The target is the group 2 truncated hemoglobin GlbO from Actinomycetota.

Target sequence: MPSDPNSFYDAVGGADTFHRIVSRFYEQVADDEILRPLYPDDDMEGAETRLRMFLEQYWGGPRTYSDQRGHPRLRMRHNPFRIGPLERDAWLRCMHTAVAEIDGSTLDDEHRKALLDYLEMAAQSMMNSPF

Starting nanobody, numbered sequentially along its chain: QVQLVESGGGLVQVGGSLRLSCVVSGSNFRYLPLGWYRQAPGKRREMVADINVYDRTEYAGSVKGRFTISRDNAKKTSYLQMNNVKPEDTGVYYCRLFIMGDYWGQGTQVTVSS

The two are predicted to dock like this:
Amino acid sequence: MPSDPNSFYDAVGGADTFHRIVSRFYEQVADDEILRPLYPDDDMEGAETRLRMFLEQYWGGPRTYSDQRGHPRLRMRHNPFRIGPLERDAWLRCMHTAVAEIDGSTLDDEHRKALLDYLEMAAQSMMNSPF
Amino acid sequence: QVQLVESGGGLVQVGGSLRLSCVVSGSNFRYLPLGWYRQAPGKRREMVADINVYDRTEYAGSVKGRFTISRDNAKKTSYLQMNNVKPEDTGVYYCRLFIMGDYWGQGTQVTVSS
Repeated sequence: MPSDPNSFYDAVGGADTFHRIVSRFYEQVADDEILRPLYPDDDMEGAETRLRMFLEQYWGGPRTYSDQRGHPRLRMRHNPFRIGPLERDAWLRCMHTAVAEIDGSTLDDEHRKALLDYLEMAAQSMMNSPF
Repeated sequence: QVQLVESGGGLVQVGGSLRLSCVVSGSNFRYLPLGWYRQAPGKRREMVADINVYDRTEYAGSVKGRFTISRDNAKKTSYLQMNNVKPEDTGVYYCRLFIMGDYWGQGTQVTVSS
């Protein structure tokens, strides 16, 4: 079967871009009064790694998430905490700030809109299936 | 607001065919990984088939070779073609959208009769 060399992941700068987004997101989470309590102290680096690998695979990057943690559609279902509208909005705020730091030469308008649209759906989906 | 609506369920004879549809509304997002799950009476919901954003498919062993998942991005619709159905295929079929958490449809009943 042909691979997808035209993946979104490759088009937006691959590993470097996803690392920057997820790292910046978790820097904000560490100081966010709404989000910080959702994460155990000893799982912040793990949470960052899992989210980065999930997003990379979702957008056509390496399949590390599935290879190490099972099919990605199952792994994100095991969120250990409940998320309401306050947490959703804080999550989106941190993600929007992180994505905004990626300049247009790396993340053009079309791909930026697609990623932001995805993040809005993702945030809402976490409320739909809190477990 | 995103919604998933399944259709095409009903009664089908053993060995027959049925085509299910799942329409996604409330979003213009075109990267929709979709899947089909089913739940028989007294059993847990189980994966049947899925298709990722790059058209890669995966099937449960029990349906491989008999069922085919496909997607029409222009219509934001996923299809499950069910061929050579068996009594054990009876159940409620649900469409699932894989974003980070889940969106689920309400389900459509499939009943395989002898």

All structures and changes in binding described here come from computation, not measurement.

## Trial 1: Y31M, R56Y and E58D

What happens when the starting design, our first template, takes Y31M in CDR1 with R56Y and E58D in CDR2? The trio is predicted to diminish binding sharply, and no reliable pose emerges. In the template, Y31 rests on target W59 and hydrogen-bonds through its backbone to target Y58. Binder R56 lies near the like-charged target R63, and E58 forms a salt bridge with target R73. Losing the ring or shortening the acid could matter, but the effects cannot be separated.

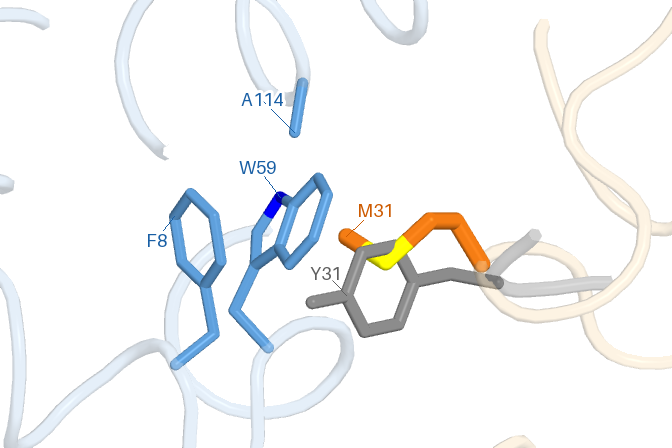
Y31M near target F8, W59 and A114, with the variant laid onto the earlier pose; close-ups show the old side chain in gray, the new in orange and target residues in blue. Dashes in these pictures mark polar contacts in a single prediction; the description keeps to bonds found in a majority of the models.

## Trial 2: I99T

Can threonine stand in for isoleucine in CDR3? I99T ranks far lower, with no dependable placement on the target. The isoleucine packs against target Y118, M121 and A122, a largely nonpolar helical surface. Threonine keeps the branched shape but is smaller and brings a hydroxyl, which probably suits this patch poorly.

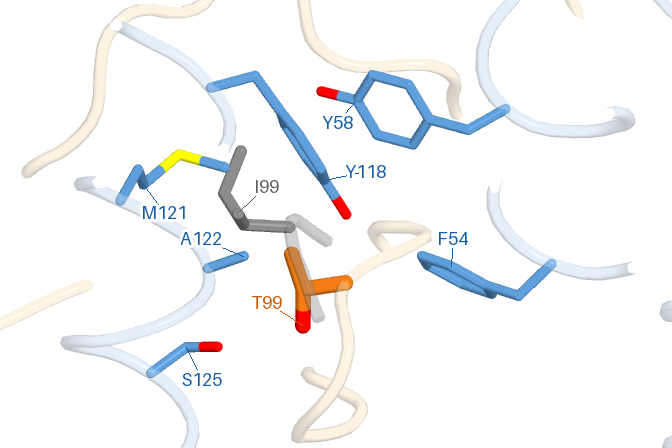
I99T with target F54, Y58, Y118, M121, A122 and S125.

## Trial 3: D50Y

How does an aromatic ring fare in place of a CDR2 acid? D50Y is expected to hurt badly, and the complex cannot be modelled with confidence. Binder D50 makes a salt bridge with target R73. Tyrosine removes that charge and needs much more room, and either change could be responsible.

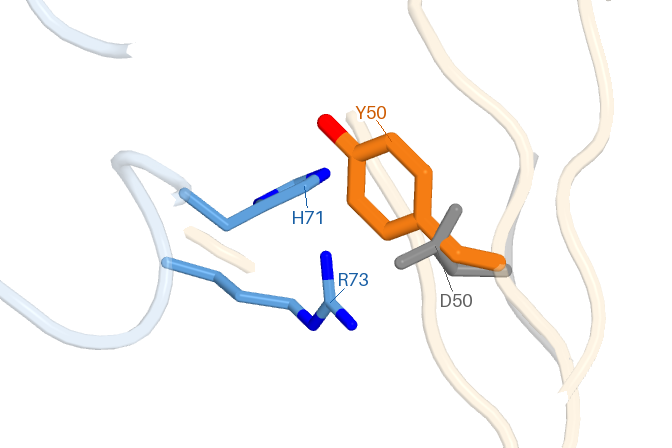
D50Y near target H71 and R73, with the variant laid onto the earlier pose.

## Trial 4: V53I

Does one extra carbon in CDR2 matter? V53I is predicted to boost binding and becomes the template. Valine touches target Y58, whereas isoleucine packs on target W59, plausibly because it reaches farther across this aromatic surface. CDR1 also rearranges: binder Y31 gains target F8 and binder L32 gains target M121, while binder F29 loses target W59, Y118 and M121.

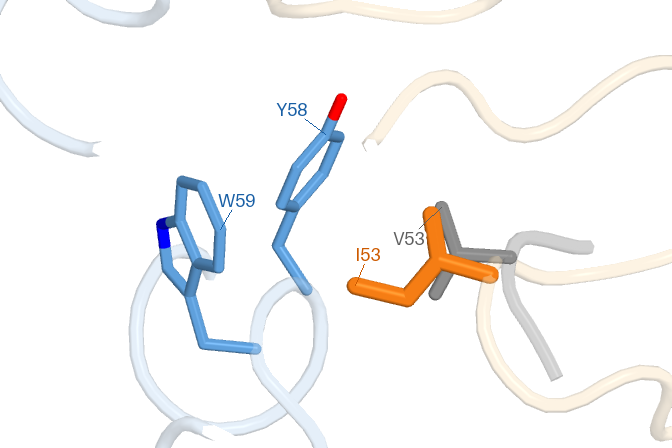
V53I beside target Y58 and W59.

## Trial 5: Y103S

Will serine's hydroxyl do the job of tyrosine's in CDR3? With Y103S, the design ranks much lower. The tyrosine hydrogen-bonds to the backbone of target M121 and lies against target S125, but serine holds no lasting contact. Binder I99 also loses target A122. The ring likely provides both a packing surface and the reach that the hydroxyl needs.

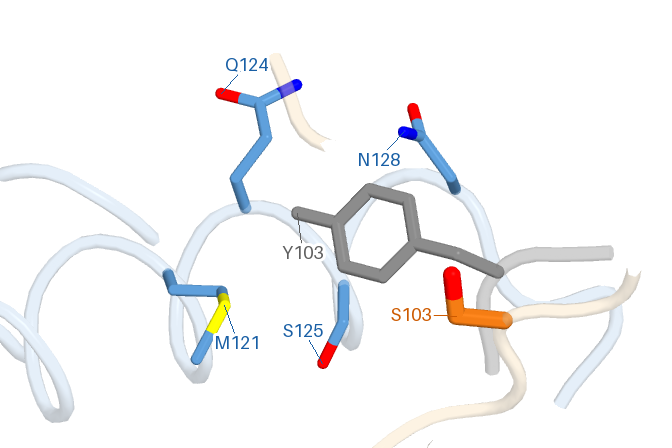
Y103S with target M121, Q124, S125 and N128.

## Trial 6: L32M

What does a more flexible side chain do at this CDR1 position? L32M leaves predicted binding about the same, so the template stays. Leucine and methionine both pack on target M121. Binder M100 gains a backbone hydrogen bond with target M76, while binder R96 approaches the like-charged target R75, with no net benefit from these shifts.

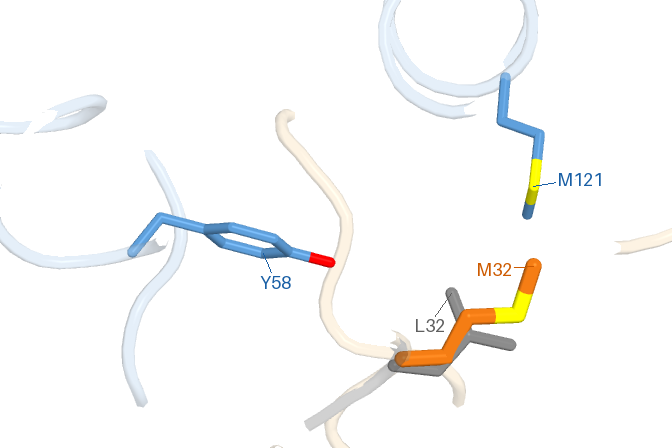
L32M near target Y58 and M121.

## Trial 7: F98H

Suppose a CDR3 phenylalanine becomes a smaller, more polar ring? F98H is expected to help, and it joins the template. Phenylalanine packs on target F54, while histidine only grazes target F54, Y58 and R73, and binder S27 loses target M121. The contacts do not explain the gain, though histidine may suit a site that mixes aromatic and charged neighbors.

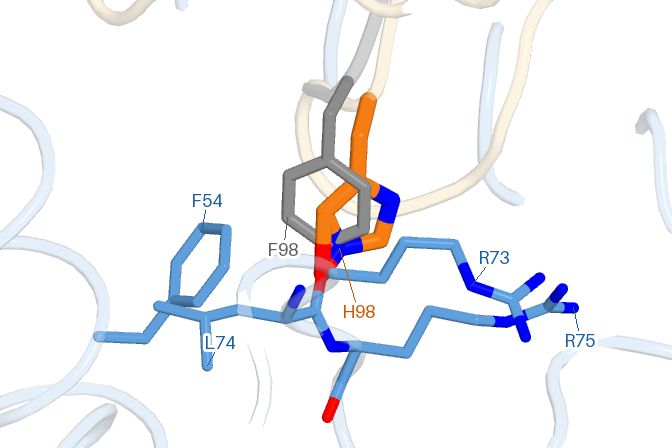
F98H among target F54, R73, L74 and R75.

## Trial 8: H98L

How about leucine at the same position? H98L ranks far lower and yields no trustworthy pose. Histidine's contacts with target F54, Y58 and R73 are light, so their loss alone seems a thin explanation. Since both phenylalanine and histidine support a modelled complex, a flat ring may fit here, or shape the loop, better than a branched chain.

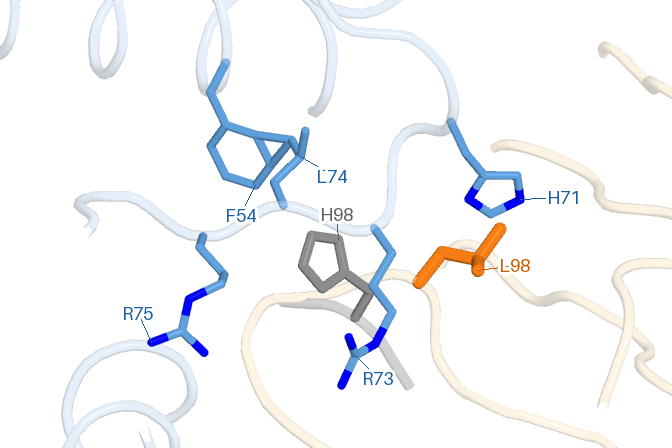
H98L with target F54, H71, R73, L74 and R75.

## Trial 9: G101P

What if proline stiffens CDR3? G101P is predicted to diminish binding severely, leaving the pose uncertain. The glycine's backbone hydrogen-bonds to target S125. Proline has no amide hydrogen and allows far fewer backbone angles, so it may break that bond or distort the loop.

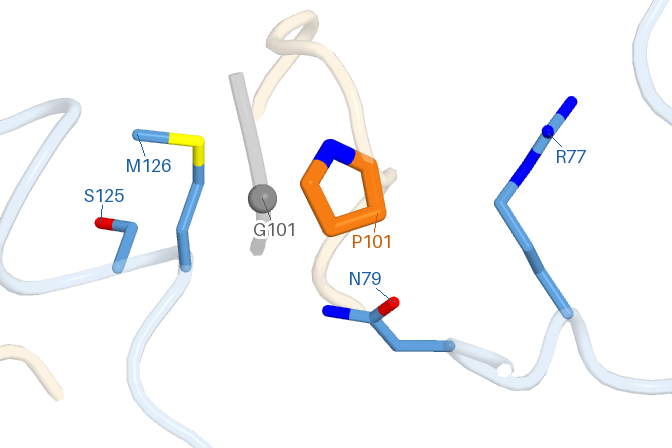
G101P near target R77, N79, S125 and M126.

## Trial 10: E58T

What follows from replacing a CDR2 glutamate with a short, neutral residue? E58T ranks higher and is carried forward. In the current template, binder E58 pairs with target R63, whereas threonine has no persistent partner. Meanwhile, binder F29 regains target W59, Y118 and M121, and binder L32 leaves target M121. The salt bridge appears dispensable, and the benefit may come indirectly from the way CDR1 settles.

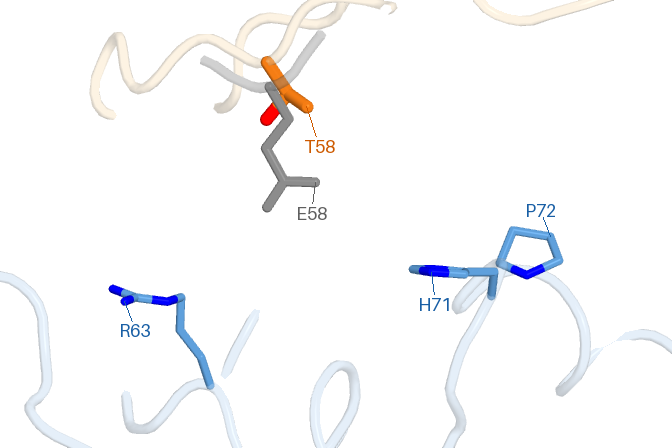
E58T with target R63, H71 and P72.

## Trial 11: P33T

How does CDR1 respond when its proline becomes threonine? P33T is expected to hurt. Both residues pack on target Y58, and threonine adds a backbone hydrogen bond to it. However, binder F29 loses target W59, Y118 and M121 as binder L32 returns to target M121. Proline's rigidity may be worth more to this loop than the added bond.

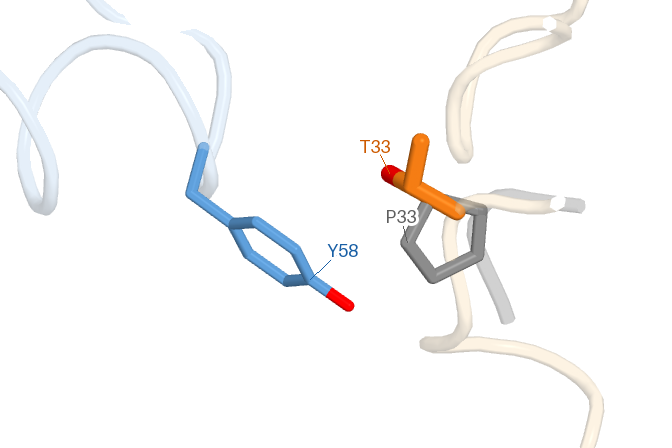
P33T beside target Y58.

## Trial 12: R30H

Does it matter whether CDR1 carries arginine or histidine here? R30H ranks about level with the template and is not kept. Binder R30 forms a salt bridge with target E110 in the starting design, but by now only brushes it. Histidine makes no sustained contact, so there seems to be little to lose.

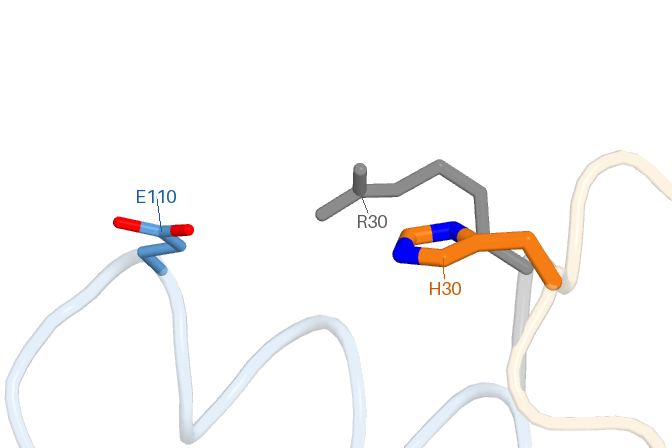
R30H near target E110.

## Trial 13: P33V

And if the CDR1 proline gives way to nonpolar valine? P33V is predicted to diminish binding. Like threonine, valine keeps the packing on target Y58 and adds a backbone hydrogen bond, while binder F29 again loses the same partners. A polar and a nonpolar replacement behave alike, which points to the loss of proline's backbone constraint as the likely cause.

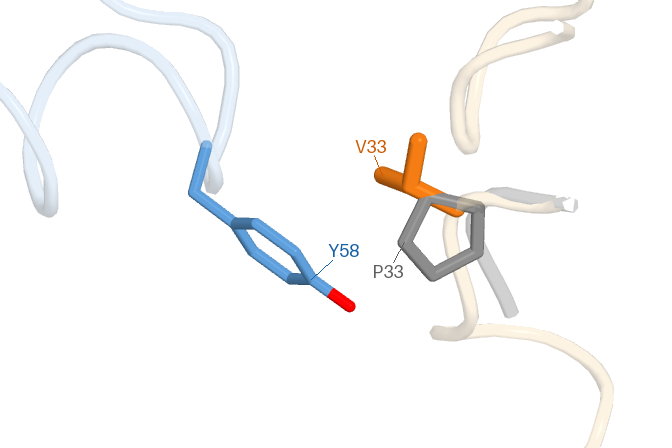
P33V beside target Y58.

## Trial 14: Y54D, R56M and I99V

What comes of combining Y54D and R56M in CDR2 with I99V in CDR3? Together they are predicted to boost binding, and all three enter the template.

Binder Y54 packs on target D4, S7, W59 and G60 and hydrogen-bonds to the backbone of target F8 and W59. Aspartate gives this up and sits near the like-charged target D4. R56M removes a salt bridge with target D4, but also a possible repulsion from target R63, which methionine only skims. Binder V99 keeps isoleucine's packing on target Y118 and M121 and its backbone hydrogen bond to Y118, trading target A122 for Y58.

The contacts offer no clear account of the gain, and no single mutation can be credited. Still, valine is about the size of threonine, which hints that polarity was the trouble with I99T.

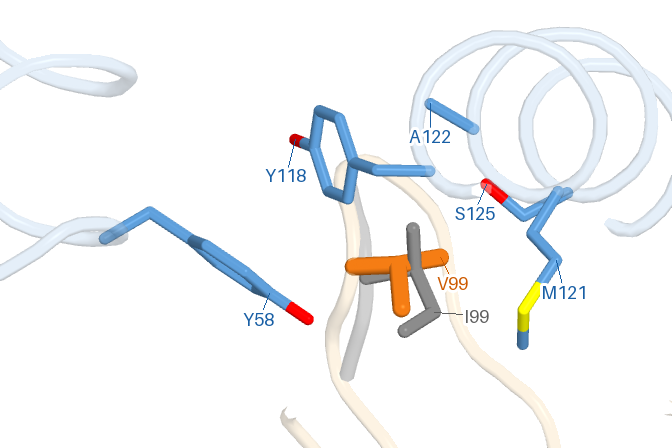
I99V with target Y58, Y118, M121, A122 and S125.

## Trial 15: Y31R

Can arginine take over from the CDR1 tyrosine? Y31R is expected to hurt greatly, and no convincing pose is found. Binder Y31 packs on target F8, W59 and A114, with a backbone hydrogen bond to target Y58. Arginine probably fits this nonpolar patch badly, bringing a charge in place of a broad ring.

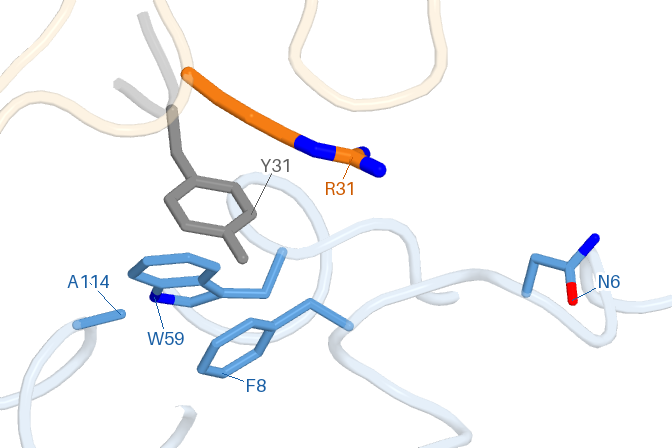
Y31R near target N6, F8, W59 and A114, with the variant laid onto the earlier pose.

## Trial 16: F29L, Y31F and H98D

What about F29L and Y31F in CDR1 alongside H98D in CDR3? This combination ranks far lower, and the template stands. Leucine keeps phenylalanine's contacts with target Y118 and M121 but loses W59. Binder F31 leaves the patch of target F8, W59 and A114, making only glancing contact with target Y58. Aspartate, like histidine in this template, packs on target F54. Binder Y103 also loses its hydrogen bond to target M121. Reduced aromatic packing is a plausible cause, but the blame cannot be assigned to one mutation.

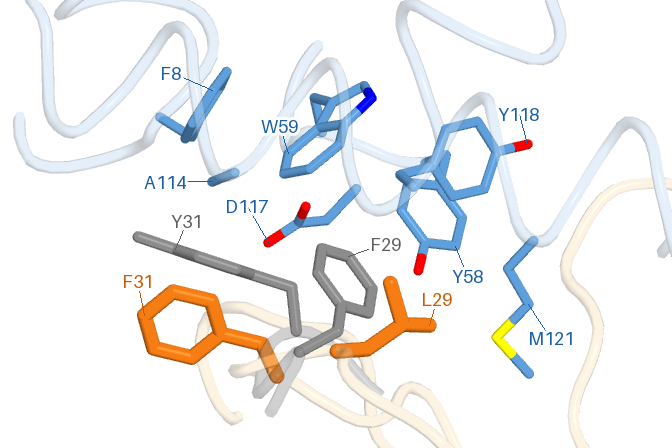
F29L and Y31F with target F8, Y58, W59, A114, D117, Y118 and M121.

## The resulting design

The best design comes from trial 14 and carries V53I, Y54D, R56M, E58T, F98H and I99V. It ranks far higher than the start, with a confidently predicted interface.

Final sequence: QVQLVESGGGLVQVGGSLRLSCVVSGSNFRYLPLGWYRQAPGKRREMVADINIDDMTTYAGSVKGRFTISRDNAKKTSYLQMNNVKPEDTGVYYCRLHVMGDYWGQGTQVTVSS

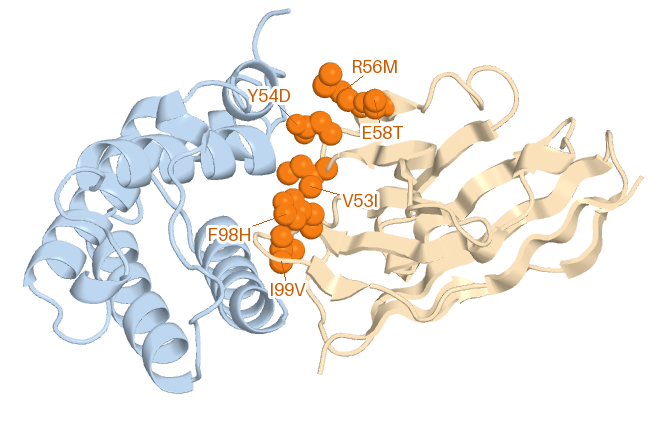
The whole final complex, with the target in pale blue, the binder in pale orange and side chains that differ from the start as orange spheres.

## What GlbO wants from a binder

The predictions favor aromatic and nonpolar cover over target F8, Y58, W59, Y118 and M121. On the binder, this means tyrosine at 31 and isoleucine at 53, with proline at 33 apparently holding CDR1 so that F29 can pack.

In CDR3, they favor a ring at 98, preferably histidine, a branched nonpolar residue at 99, glycine at 101 and tyrosine at 103 to reach the backbone of target M121. Binder M100 lies against target L51, F54, W91, A122 and M126 and looks central, although no mutation tests it.

Salt bridges appear less consistently useful: binder position 58 does better with threonine than glutamate and position 30 accepts histidine, yet aspartate at 50 is favored over tyrosine. Binder D54 and M56 are supported only in combination with V99. The substitutions to avoid, on these predictions, are arginine at 31, threonine or valine at 33, leucine at 98, threonine at 99, proline at 101 and serine at 103.